# Mutating a minibinder against L-rhamnose mutarotase

Target sequence: MQRMGMVIGVKPEMIAEYKRLHAAVWPEVLALISESNIRNYTIFLREPENLLFGYWEYHGSDFSADMAKIAASPKNQEWWSFTIPCQQPLESRKEGEWWAMMEETFHLD

Starting binder sequence: KREKFERLMDKKADRMDEVLKNGGSISDLEKILKEIGKDASDLSIDTEDFLKSLVKFTEKLQKIMEKHGYSPQELMYMVQMAFYYYAEAQ

Modelled complex:
Amino acid sequence: MQRMGMVIGVKPEMIAEYKRLHAAVWPEVLALISESNIRNYTIFLREPENLLFGYWEYHGSDFSADMAKIAASPKNQEWWSFTIPCQQPLESRKEGEWWAMMEETFHLD
Amino acid sequence: KREKFERLMDKKADRMDEVLKNGGSISDLEKILKEIGKDASDLSIDTEDFLKSLVKFTEKLQKIMEKHGYSPQELMYMVQMAFYYYAEAQ
Repeated sequence: MQRMGMVIGVKPEMIAEYKRLHAAVWPEVLALISESNIRNYTIFLREPENLLFGYWEYHGSDFSADMAKIAASPKNQEWWSFTIPCQQPLESRKEGEWWAMMEETFHLD
Repeated sequence: KREKFERLMDKKADRMDEVLKNGGSISDLEKILKEIGKDASDLSIDTEDFLKSLVKFTEKLQKIMEKHGYSPQELMYMVQMAFYYYAEAQ
């Protein structure tokens, strides 16, 4: 199992829409996340900095295959057509990152 | 107009293949994705048609990126950037 933390900006004018979307995430998207071996997926919003902090736990054996399944899913792409316009990538993100990945510095079971 | 857009996307995917063959990077591919966003705007491609075209484009891009040793995470990023540039061009 691998814990992953990530951060991205959110456009201030889109915060209400982002919250509305995530109050009722589509069942097909939820199923895809679960089928991709992702558990405890949580997104926190911090205002006034307008940052989204994501956390999930990956329980699969082939992360690359699971991410490819997500990227290629037509329903997930439709979901992204609503969520991506809300988000604002950080300038400090590494090449190839939409959400900027964060280093785990502490964990207690 | 979707058919014309899909032909433009297919040509852009071929350009991505050539860019990677010649030692290009993810940043070079992002520039091509930005052009796709402009193409969609120029042709008034709505979200439904963009999604249909993007599915086909993603299949082709996946094969290209695998051929050049790129990861599925980088494919995911490229798909996310395609939506970003599409939204920016609206």

The site on L-rhamnose mutarotase combines a helical surface, including target Met67, Ala71, Gln77, Trp80 and Ile84, with a loop carrying target Glu95 to Trp98. The 90-residue binder meets it with helices 2, 3 and 4.

All structures and outcomes here are computed predictions, untested by experiment. Each trial mutates the best binder so far, called the parent sequence, and is compared with it. Residues belong to the binder unless marked as the target's.

## Trial 1: isoleucine 26 to leucine, glutamine 73 to glutamate

Ile26 in helix 2 touches target Glu95, while Gln73 in helix 4 meets target Phe63 and Met67 and hydrogen-bonds to target Ser64. What do similarly sized replacements do?

Result: Predicted affinity rises, and both mutations enter the parent sequence. The new residues keep these contacts, and Glu73 also rests against target Ser64. A closer fit may help, though neither mutation is tested alone.

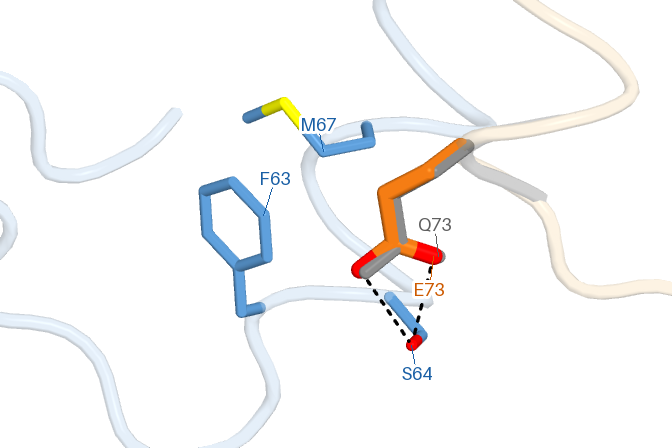
Glutamine 73 (gray) to glutamate (orange), with target Phe63, Ser64 and Met67 (blue). Throughout, dashed lines are the polar contacts of just the one model drawn; the description keeps to bonds found in a majority of the models.

## Trial 2: glutamate 73 to valine, methionine 81 to serine

Glu73 hydrogen-bonds to target Ser64, and Met81 in helix 4 lies against target Trp98. How do shorter side chains fare?

Result: Predicted affinity is about unchanged, and the parent sequence stays. Val73 loses target Ser64 and Ser81 hardly reaches target Trp98, but new polar contacts with target Arg93 and Glu95 may compensate.

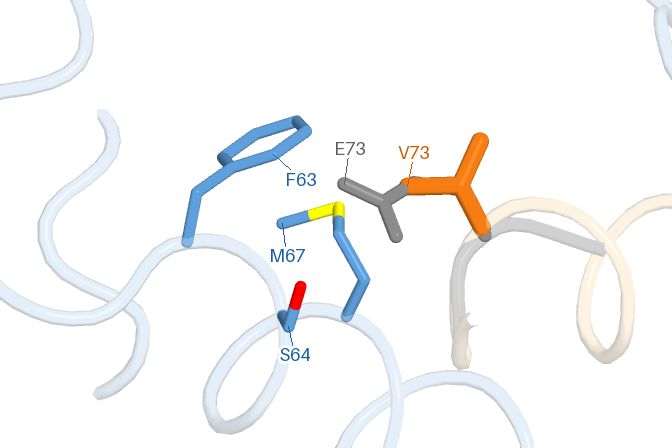
Glutamate 73 to valine, with target Phe63, Ser64 and Met67.

## Trial 3: methionine 76 to tyrosine, glutamine 80 to leucine

In helix 4, Met76 sits among target Met67, Ala71 and Trp80, and Gln80 among target Trp80, Ile84 and Trp98. What follows when both change?

Result: Predicted affinity falls sharply. The binder cannot be placed reliably, so no contacts are available to explain the loss.

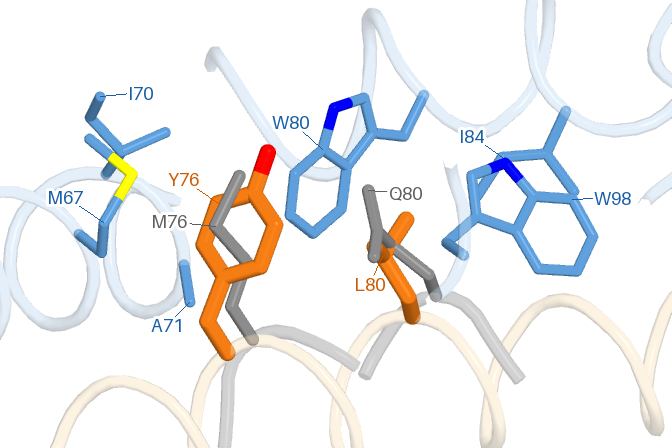
Methionine 76 to tyrosine and glutamine 80 to leucine, with target Met67, Trp80 and Trp98.

## Trial 4: tyrosine 77 to histidine, alanine 87 to valine

Tyr77 lies along target Gly96, Glu97 and Trp98, while Ala87, further along helix 4, touches target Pro85. How does shrinking one and enlarging the other work out?

Result: The pair is predicted to weaken binding greatly. His77 loses target Gly96, Val87 keeps its partner, and Phe83 loses target Gln77 and Trp80. Either mutation might shift the helix.

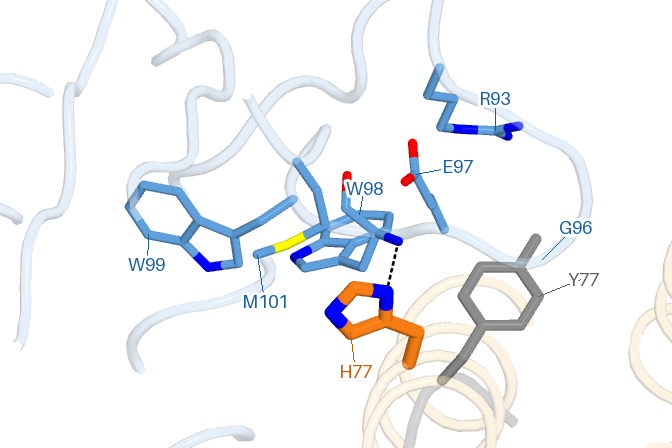
Tyrosine 77 to histidine, with target Gly96, Glu97 and Trp98.

## Trial 5: threonine 58 to valine, valine 79 to tyrosine

Thr58 in helix 3 hydrogen-bonds to target Gln77, and Val79 in helix 4 touches target Gln77 and Trp80. What happens when the first loses its hydroxyl and the second gains a ring?

Result: Predicted affinity falls steeply. Val58 cannot form the hydrogen bond, Tyr79 meets target Ala71 instead, and Leu54 and Val55 lose contacts. The ring may push helix 3 away.

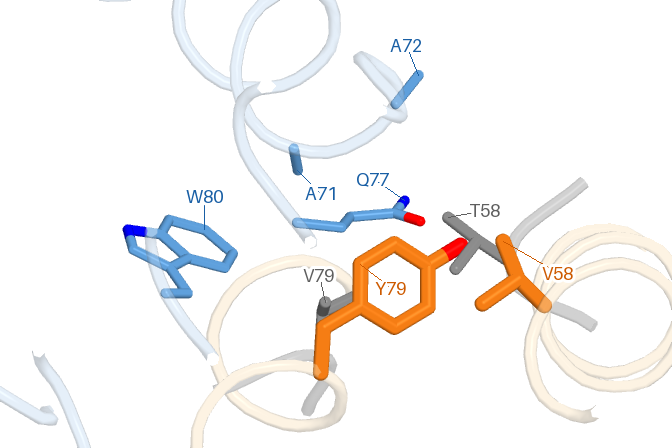
Valine 79 to tyrosine and threonine 58 to valine, with target Ala71, Gln77 and Trp80.

## Trial 6: methionine 76 to valine, tyrosine 84 to leucine

Met76 reaches target Met67, Ala71 and Trp80, and Tyr84 in helix 4 leans on target Trp98. What do smaller hydrophobic residues do here?

Result: They are predicted to weaken binding severely. Valine may fill methionine's space poorly, but the modelled complex is too uncertain to show a cause.

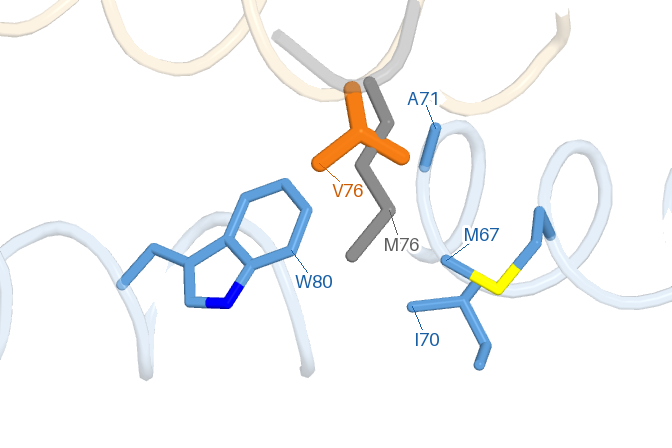
Methionine 76 to valine, with target Met67, Ala71 and Trp80.

## Trial 7: leucine 26 to arginine, glutamine 80 to tyrosine

Leu26 touches target Glu95, and Gln80 fits among target Trp80, Ile84 and Trp98. What comes of adding a positive charge and a ring?

Result: Predicted affinity falls a long way. Both residues keep their partners, but Pro72, Glu73 and Tyr77 each lose a contact. Tyrosine's bulk may displace that part of helix 4.

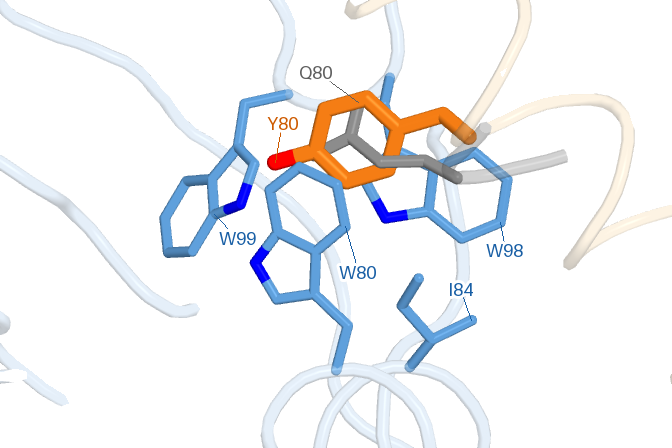
Glutamine 80 to tyrosine, with target Trp80, Ile84 and Trp98.

## Trial 8: glutamate 73 to phenylalanine, tyrosine 84 to lysine

Glu73 contacts target Phe63, Ser64 and Met67, and Tyr84 contacts target Trp98. What if the first gains a ring and the second loses one?

Result: Predicted affinity falls. Phe73 turns toward target Met4 and Trp56, keeping target Phe63, while Lys84 stays beside target Trp98. Phe83 and Ala87 each lose a contact, suggesting a less well seated helix.

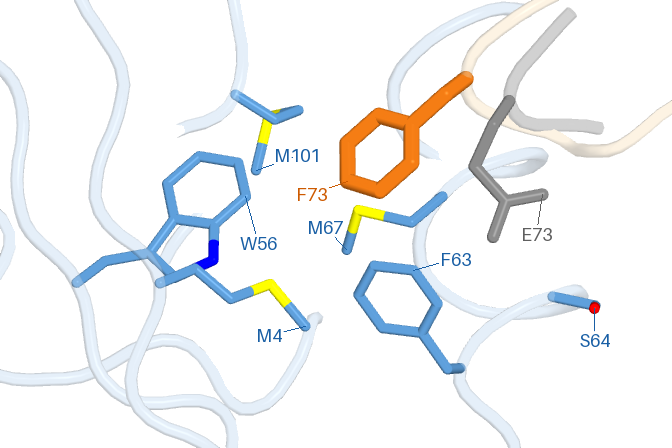
Glutamate 73 to phenylalanine, with target Met4, Trp56 and Phe63.

## Trial 9: glutamate 73 to leucine, phenylalanine 83 to isoleucine

Glu73 hydrogen-bonds to target Ser64, and Phe83 in helix 4 covers target Gln77, Trp80, Ser81 and Ile84. How do branched hydrophobic residues compare?

Result: Predicted affinity rises greatly, and both mutations join the parent sequence. Leu73 touches target Ser64 and Met67 without the hydrogen bond, Ile83 keeps all four partners, and Leu51 and Val79 gain contacts. Less bulk at 83 may let the helices settle closer, though leucine could also contribute.

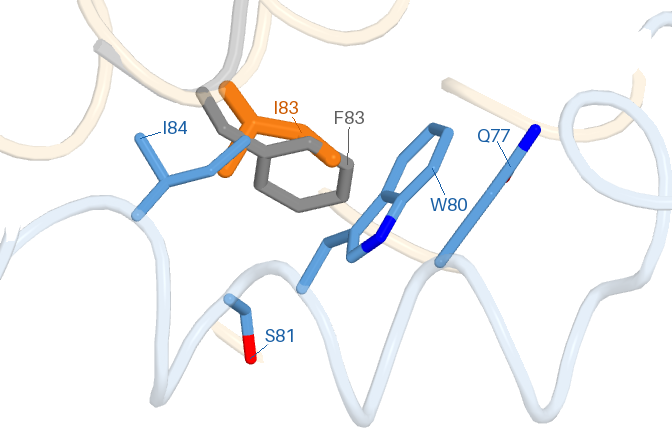
Phenylalanine 83 to isoleucine, with target Gln77, Trp80, Ser81 and Ile84.

## Trial 10: serine 27 to asparagine, valine 79 to glutamine

Ser27 in helix 2 only grazes target Glu95, while Val79 nestles against target Ala71, Gln77 and Trp80. What do longer polar side chains bring?

Result: Predicted affinity falls sharply. Asn27 forms a backbone hydrogen bond with target Glu95, and Gln79 bonds to the backbone of target Ala71. However, Gln79 loses valine's other partners and Thr58 loses its contacts, which may outweigh the new bonds.

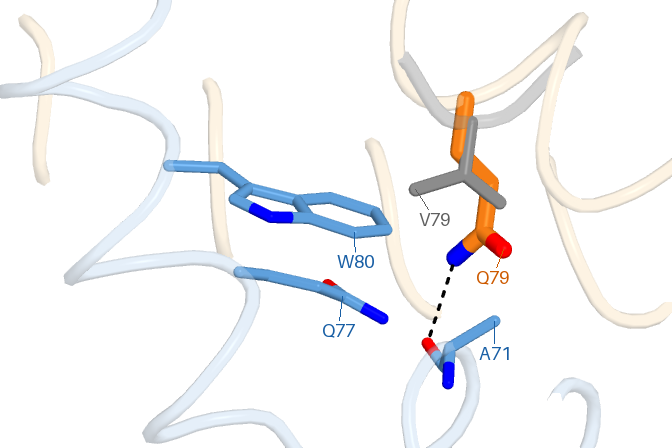
Valine 79 to glutamine, with target Ala71, Gln77 and Trp80.

## Trial 11: threonine 58 to glutamate, leucine 73 to glycine

Thr58 touches target Ala72 and hydrogen-bonds to target Gln77, while Leu73 meets target Ser64 and Met67. What follows from adding a charge and removing a side chain?

Result: The mutations are predicted to weaken binding greatly. Glu58 keeps only target Ala72, and Gly73 scarcely reaches target Ser64. A longer, charged residue may fit badly at 58, although the two effects cannot be separated.

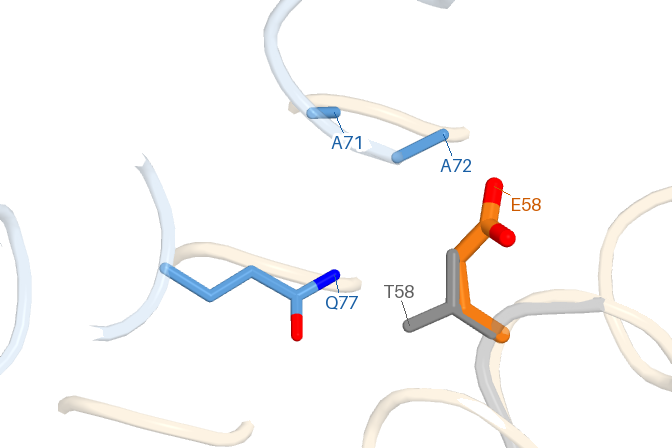
Threonine 58 to glutamate, with target Ala71, Ala72 and Gln77.

## Trial 12: leucine 75 to alanine, glutamine 80 to valine

Leu75 in helix 4 brushes target Ala68, and Gln80 contacts target Trp80, Ile84 and Trp98. What does trimming both do?

Result: Predicted affinity holds roughly level, so the parent sequence stays. Ala75 makes no lasting contact, but Val80 keeps all three partners, suggesting that packing matters more than polarity at 80.

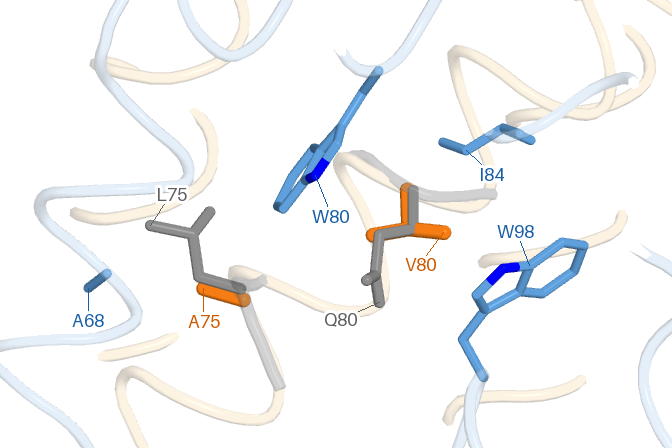
Glutamine 80 to valine and leucine 75 to alanine, with target Ala68, Trp80, Ile84 and Trp98.

## Trial 13: methionine 76 to tryptophan, isoleucine 83 to methionine

Met76 and Ile83 both touch target Trp80, with Ile83 also meeting target Gln77, Ser81 and Ile84. How do different hydrophobic shapes fare?

Result: Predicted affinity falls steeply. Trp76 adds target Trp56, but Met83 loses target Gln77, and Leu73 loses both partners. The large ring may crowd its neighbours off the surface.

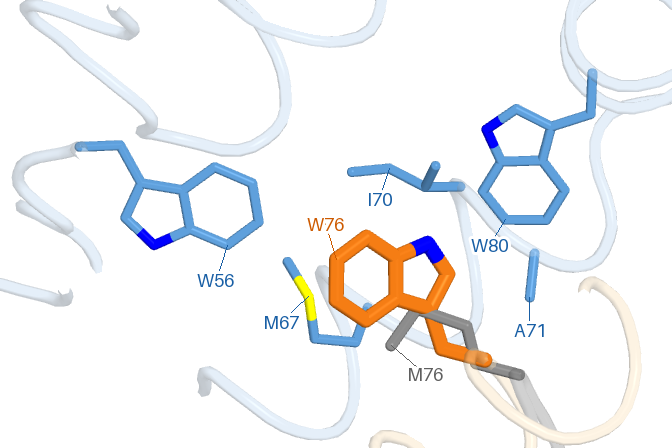
Methionine 76 to tryptophan, with target Trp56, Met67 and Trp80.

## Trial 14: tyrosine 77 to arginine, tyrosine 84 to glycine

Tyr77 lines target Gly96, Glu97 and Trp98, while Tyr84 touches target Ile84 and Trp98. What happens without these two rings?

Result: The change is predicted to weaken binding. Arg77 trades target Gly96 for target Trp99, Gly84 makes little contact, and Leu73 loses its partners. Reduced packing is a plausible cause.

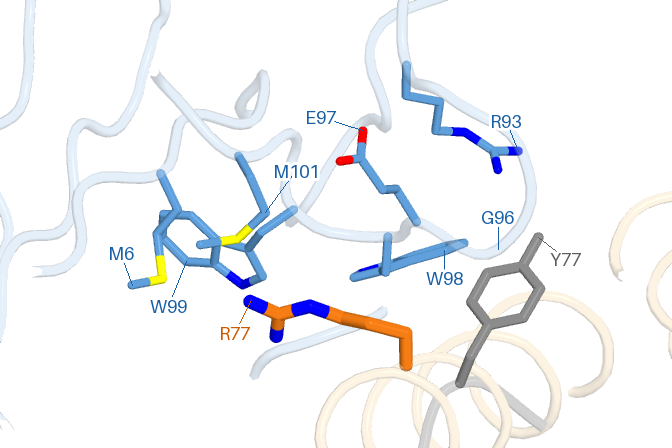
Tyrosine 77 to arginine, with target Gly96, Glu97, Trp98 and Trp99.

## Trial 15: methionine 76 to isoleucine, glutamine 80 to tryptophan

Met76 and Gln80 flank target Trp80, reaching target Met67 and Trp98 respectively. What do a branched chain and a double ring do here?

Result: Predicted affinity falls heavily. Both keep their partners, and the new tryptophan adds target Trp99, while Leu51, Pro72 and Leu73 each lose one. The new shapes may disturb the surrounding fit.

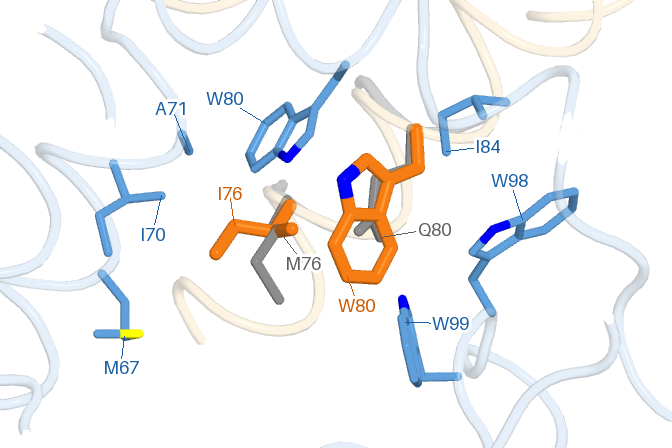
Glutamine 80 to tryptophan and methionine 76 to isoleucine, with target Met67, Trp80, Trp98 and Trp99.

## Trial 16: leucine 26 to phenylalanine, valine 79 to methionine

Leu26 rests on target Glu95, and Val79 on target Ala71, Gln77 and Trp80. How do larger hydrophobic residues compare?

Result: Predicted affinity falls. Phe26 keeps its partner, but Met79 retains only target Ala71. Tyrosine and glutamine do likewise, suggesting that position 79 suits a compact side chain.

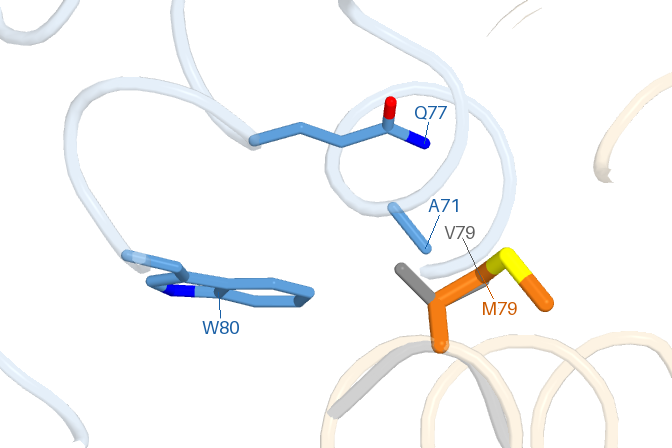
Valine 79 to methionine, with target Ala71, Gln77 and Trp80.

## Trial 17: proline 72 to glycine, tyrosine 77 to asparagine

Pro72, early in helix 4, touches target Ser64 and Ala65, and Tyr77 covers target Gly96 to Trp98. What do smaller residues do?

Result: The pair is predicted to strengthen binding and enters the parent sequence. The Gly72 backbone hydrogen-bonds to target Ser64, and Asn77 bonds to the backbone of target Gly96 while still touching target Glu97 and Trp98. Ser25 and Ser27 gain hydrogen bonds to target Glu95. Together, these may outweigh packing lost at Leu73 and Val79.

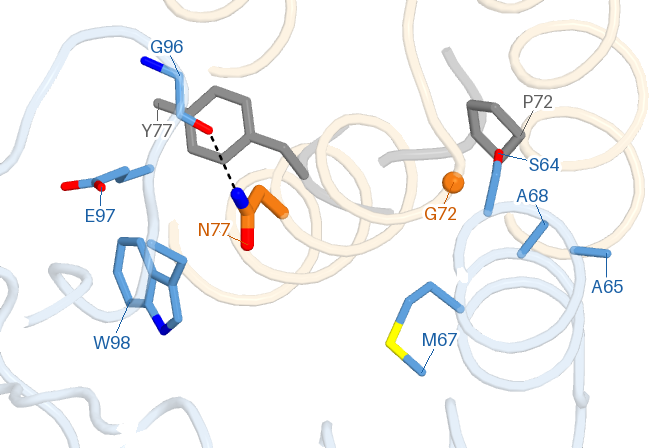
Tyrosine 77 to asparagine and proline 72 to glycine, with target Ser64, Gly96 and Trp98.

## Trial 18: leucine 73 to glycine, tyrosine 84 to histidine

Leu73 now touches target Phe63, and Tyr84 meets target Ile84, Pro89 and Trp98. What does shrinking both do?

Result: Predicted affinity barely moves, and the parent sequence stays. Gly73 makes only glancing contacts, and His84 keeps just target Trp98. Position 73 may matter little in this setting, and a smaller ring may suffice at 84.

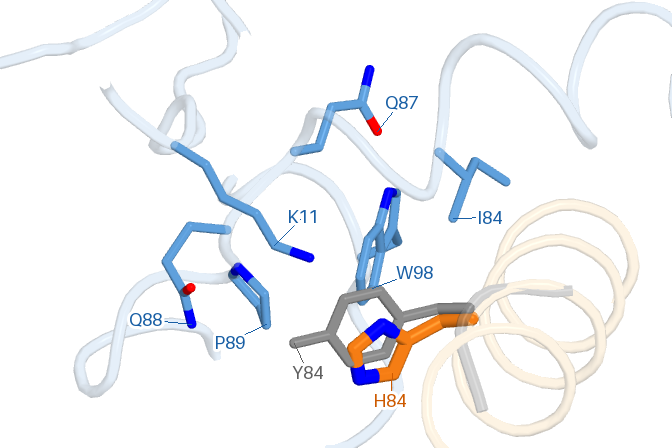
Tyrosine 84 to histidine, with target Ile84, Pro89 and Trp98.

## Trial 19: serine 27 to alanine, threonine 58 to alanine

Ser27 hydrogen-bonds to target Glu95, and Thr58 to target Gln77. What happens without their hydroxyls?

Result: Predicted affinity is about the same, and neither mutation is kept. Ala27 still touches target Glu95, while Ala58 hardly reaches the target. The lost hydrogen bonds may add little, perhaps because water can replace them.

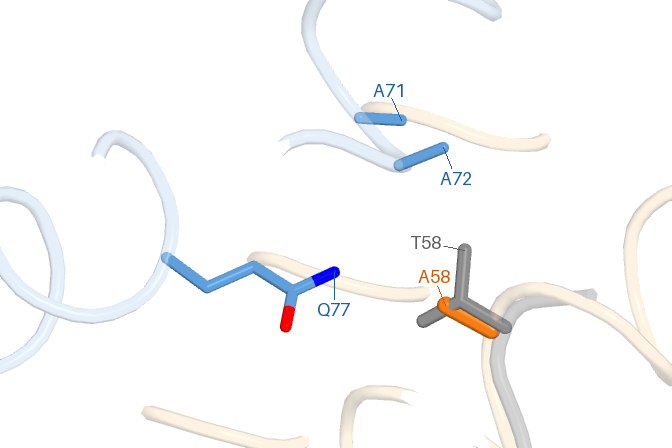
Threonine 58 to alanine, with target Ala71, Ala72 and Gln77.

## The best design and what the target favors

The best design comes from trial 17, with predicted affinity far above the start. Its net mutations are isoleucine 26 to leucine, proline 72 to glycine, glutamine 73 to leucine, tyrosine 77 to asparagine and phenylalanine 83 to isoleucine.

Final binder sequence: KREKFERLMDKKADRMDEVLKNGGSLSDLEKILKEIGKDASDLSIDTEDFLKSLVKFTEKLQKIMEKHGYSGLELMNMVQMAIYYYAEAQ

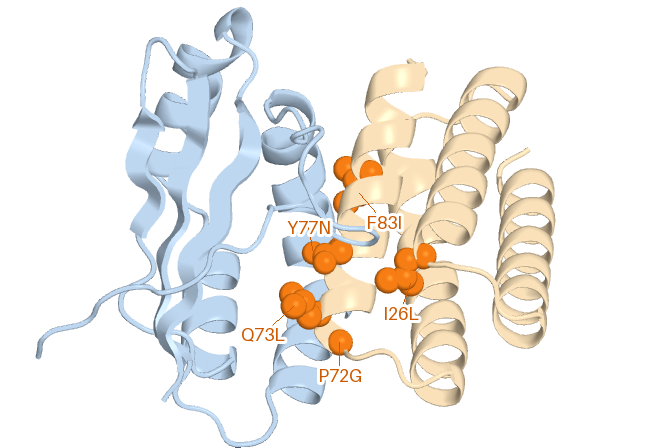
The final complex, with the target pale blue, the binder pale orange and side chains that differ from the start as orange spheres.

Because the mutations come in pairs, preferences at single positions are inferences. The predictions favor a binder whose helix 4 fits closely around target Trp80, with flexible methionine at 76, compact valine at 79, modestly sized glutamine or valine at 80, and isoleucine at 83.

Around this core, they favor glycine at 72 together with asparagine at 77, hydrogen-bonding to target Ser64 and Gly96, and a tyrosine or histidine ring at 84 against target Trp98. Leucine serves at 26, small uncharged residues suffice at 27 and 58, and position 73 accepts several side chains, depending on context.

The predictions argue against replacing Met76, enlarging Val79, placing a large ring at 80 or putting glutamate at 58. Extra bulk in the core can add a local contact, but it repeatedly accompanies lost packing elsewhere and lower predicted affinity.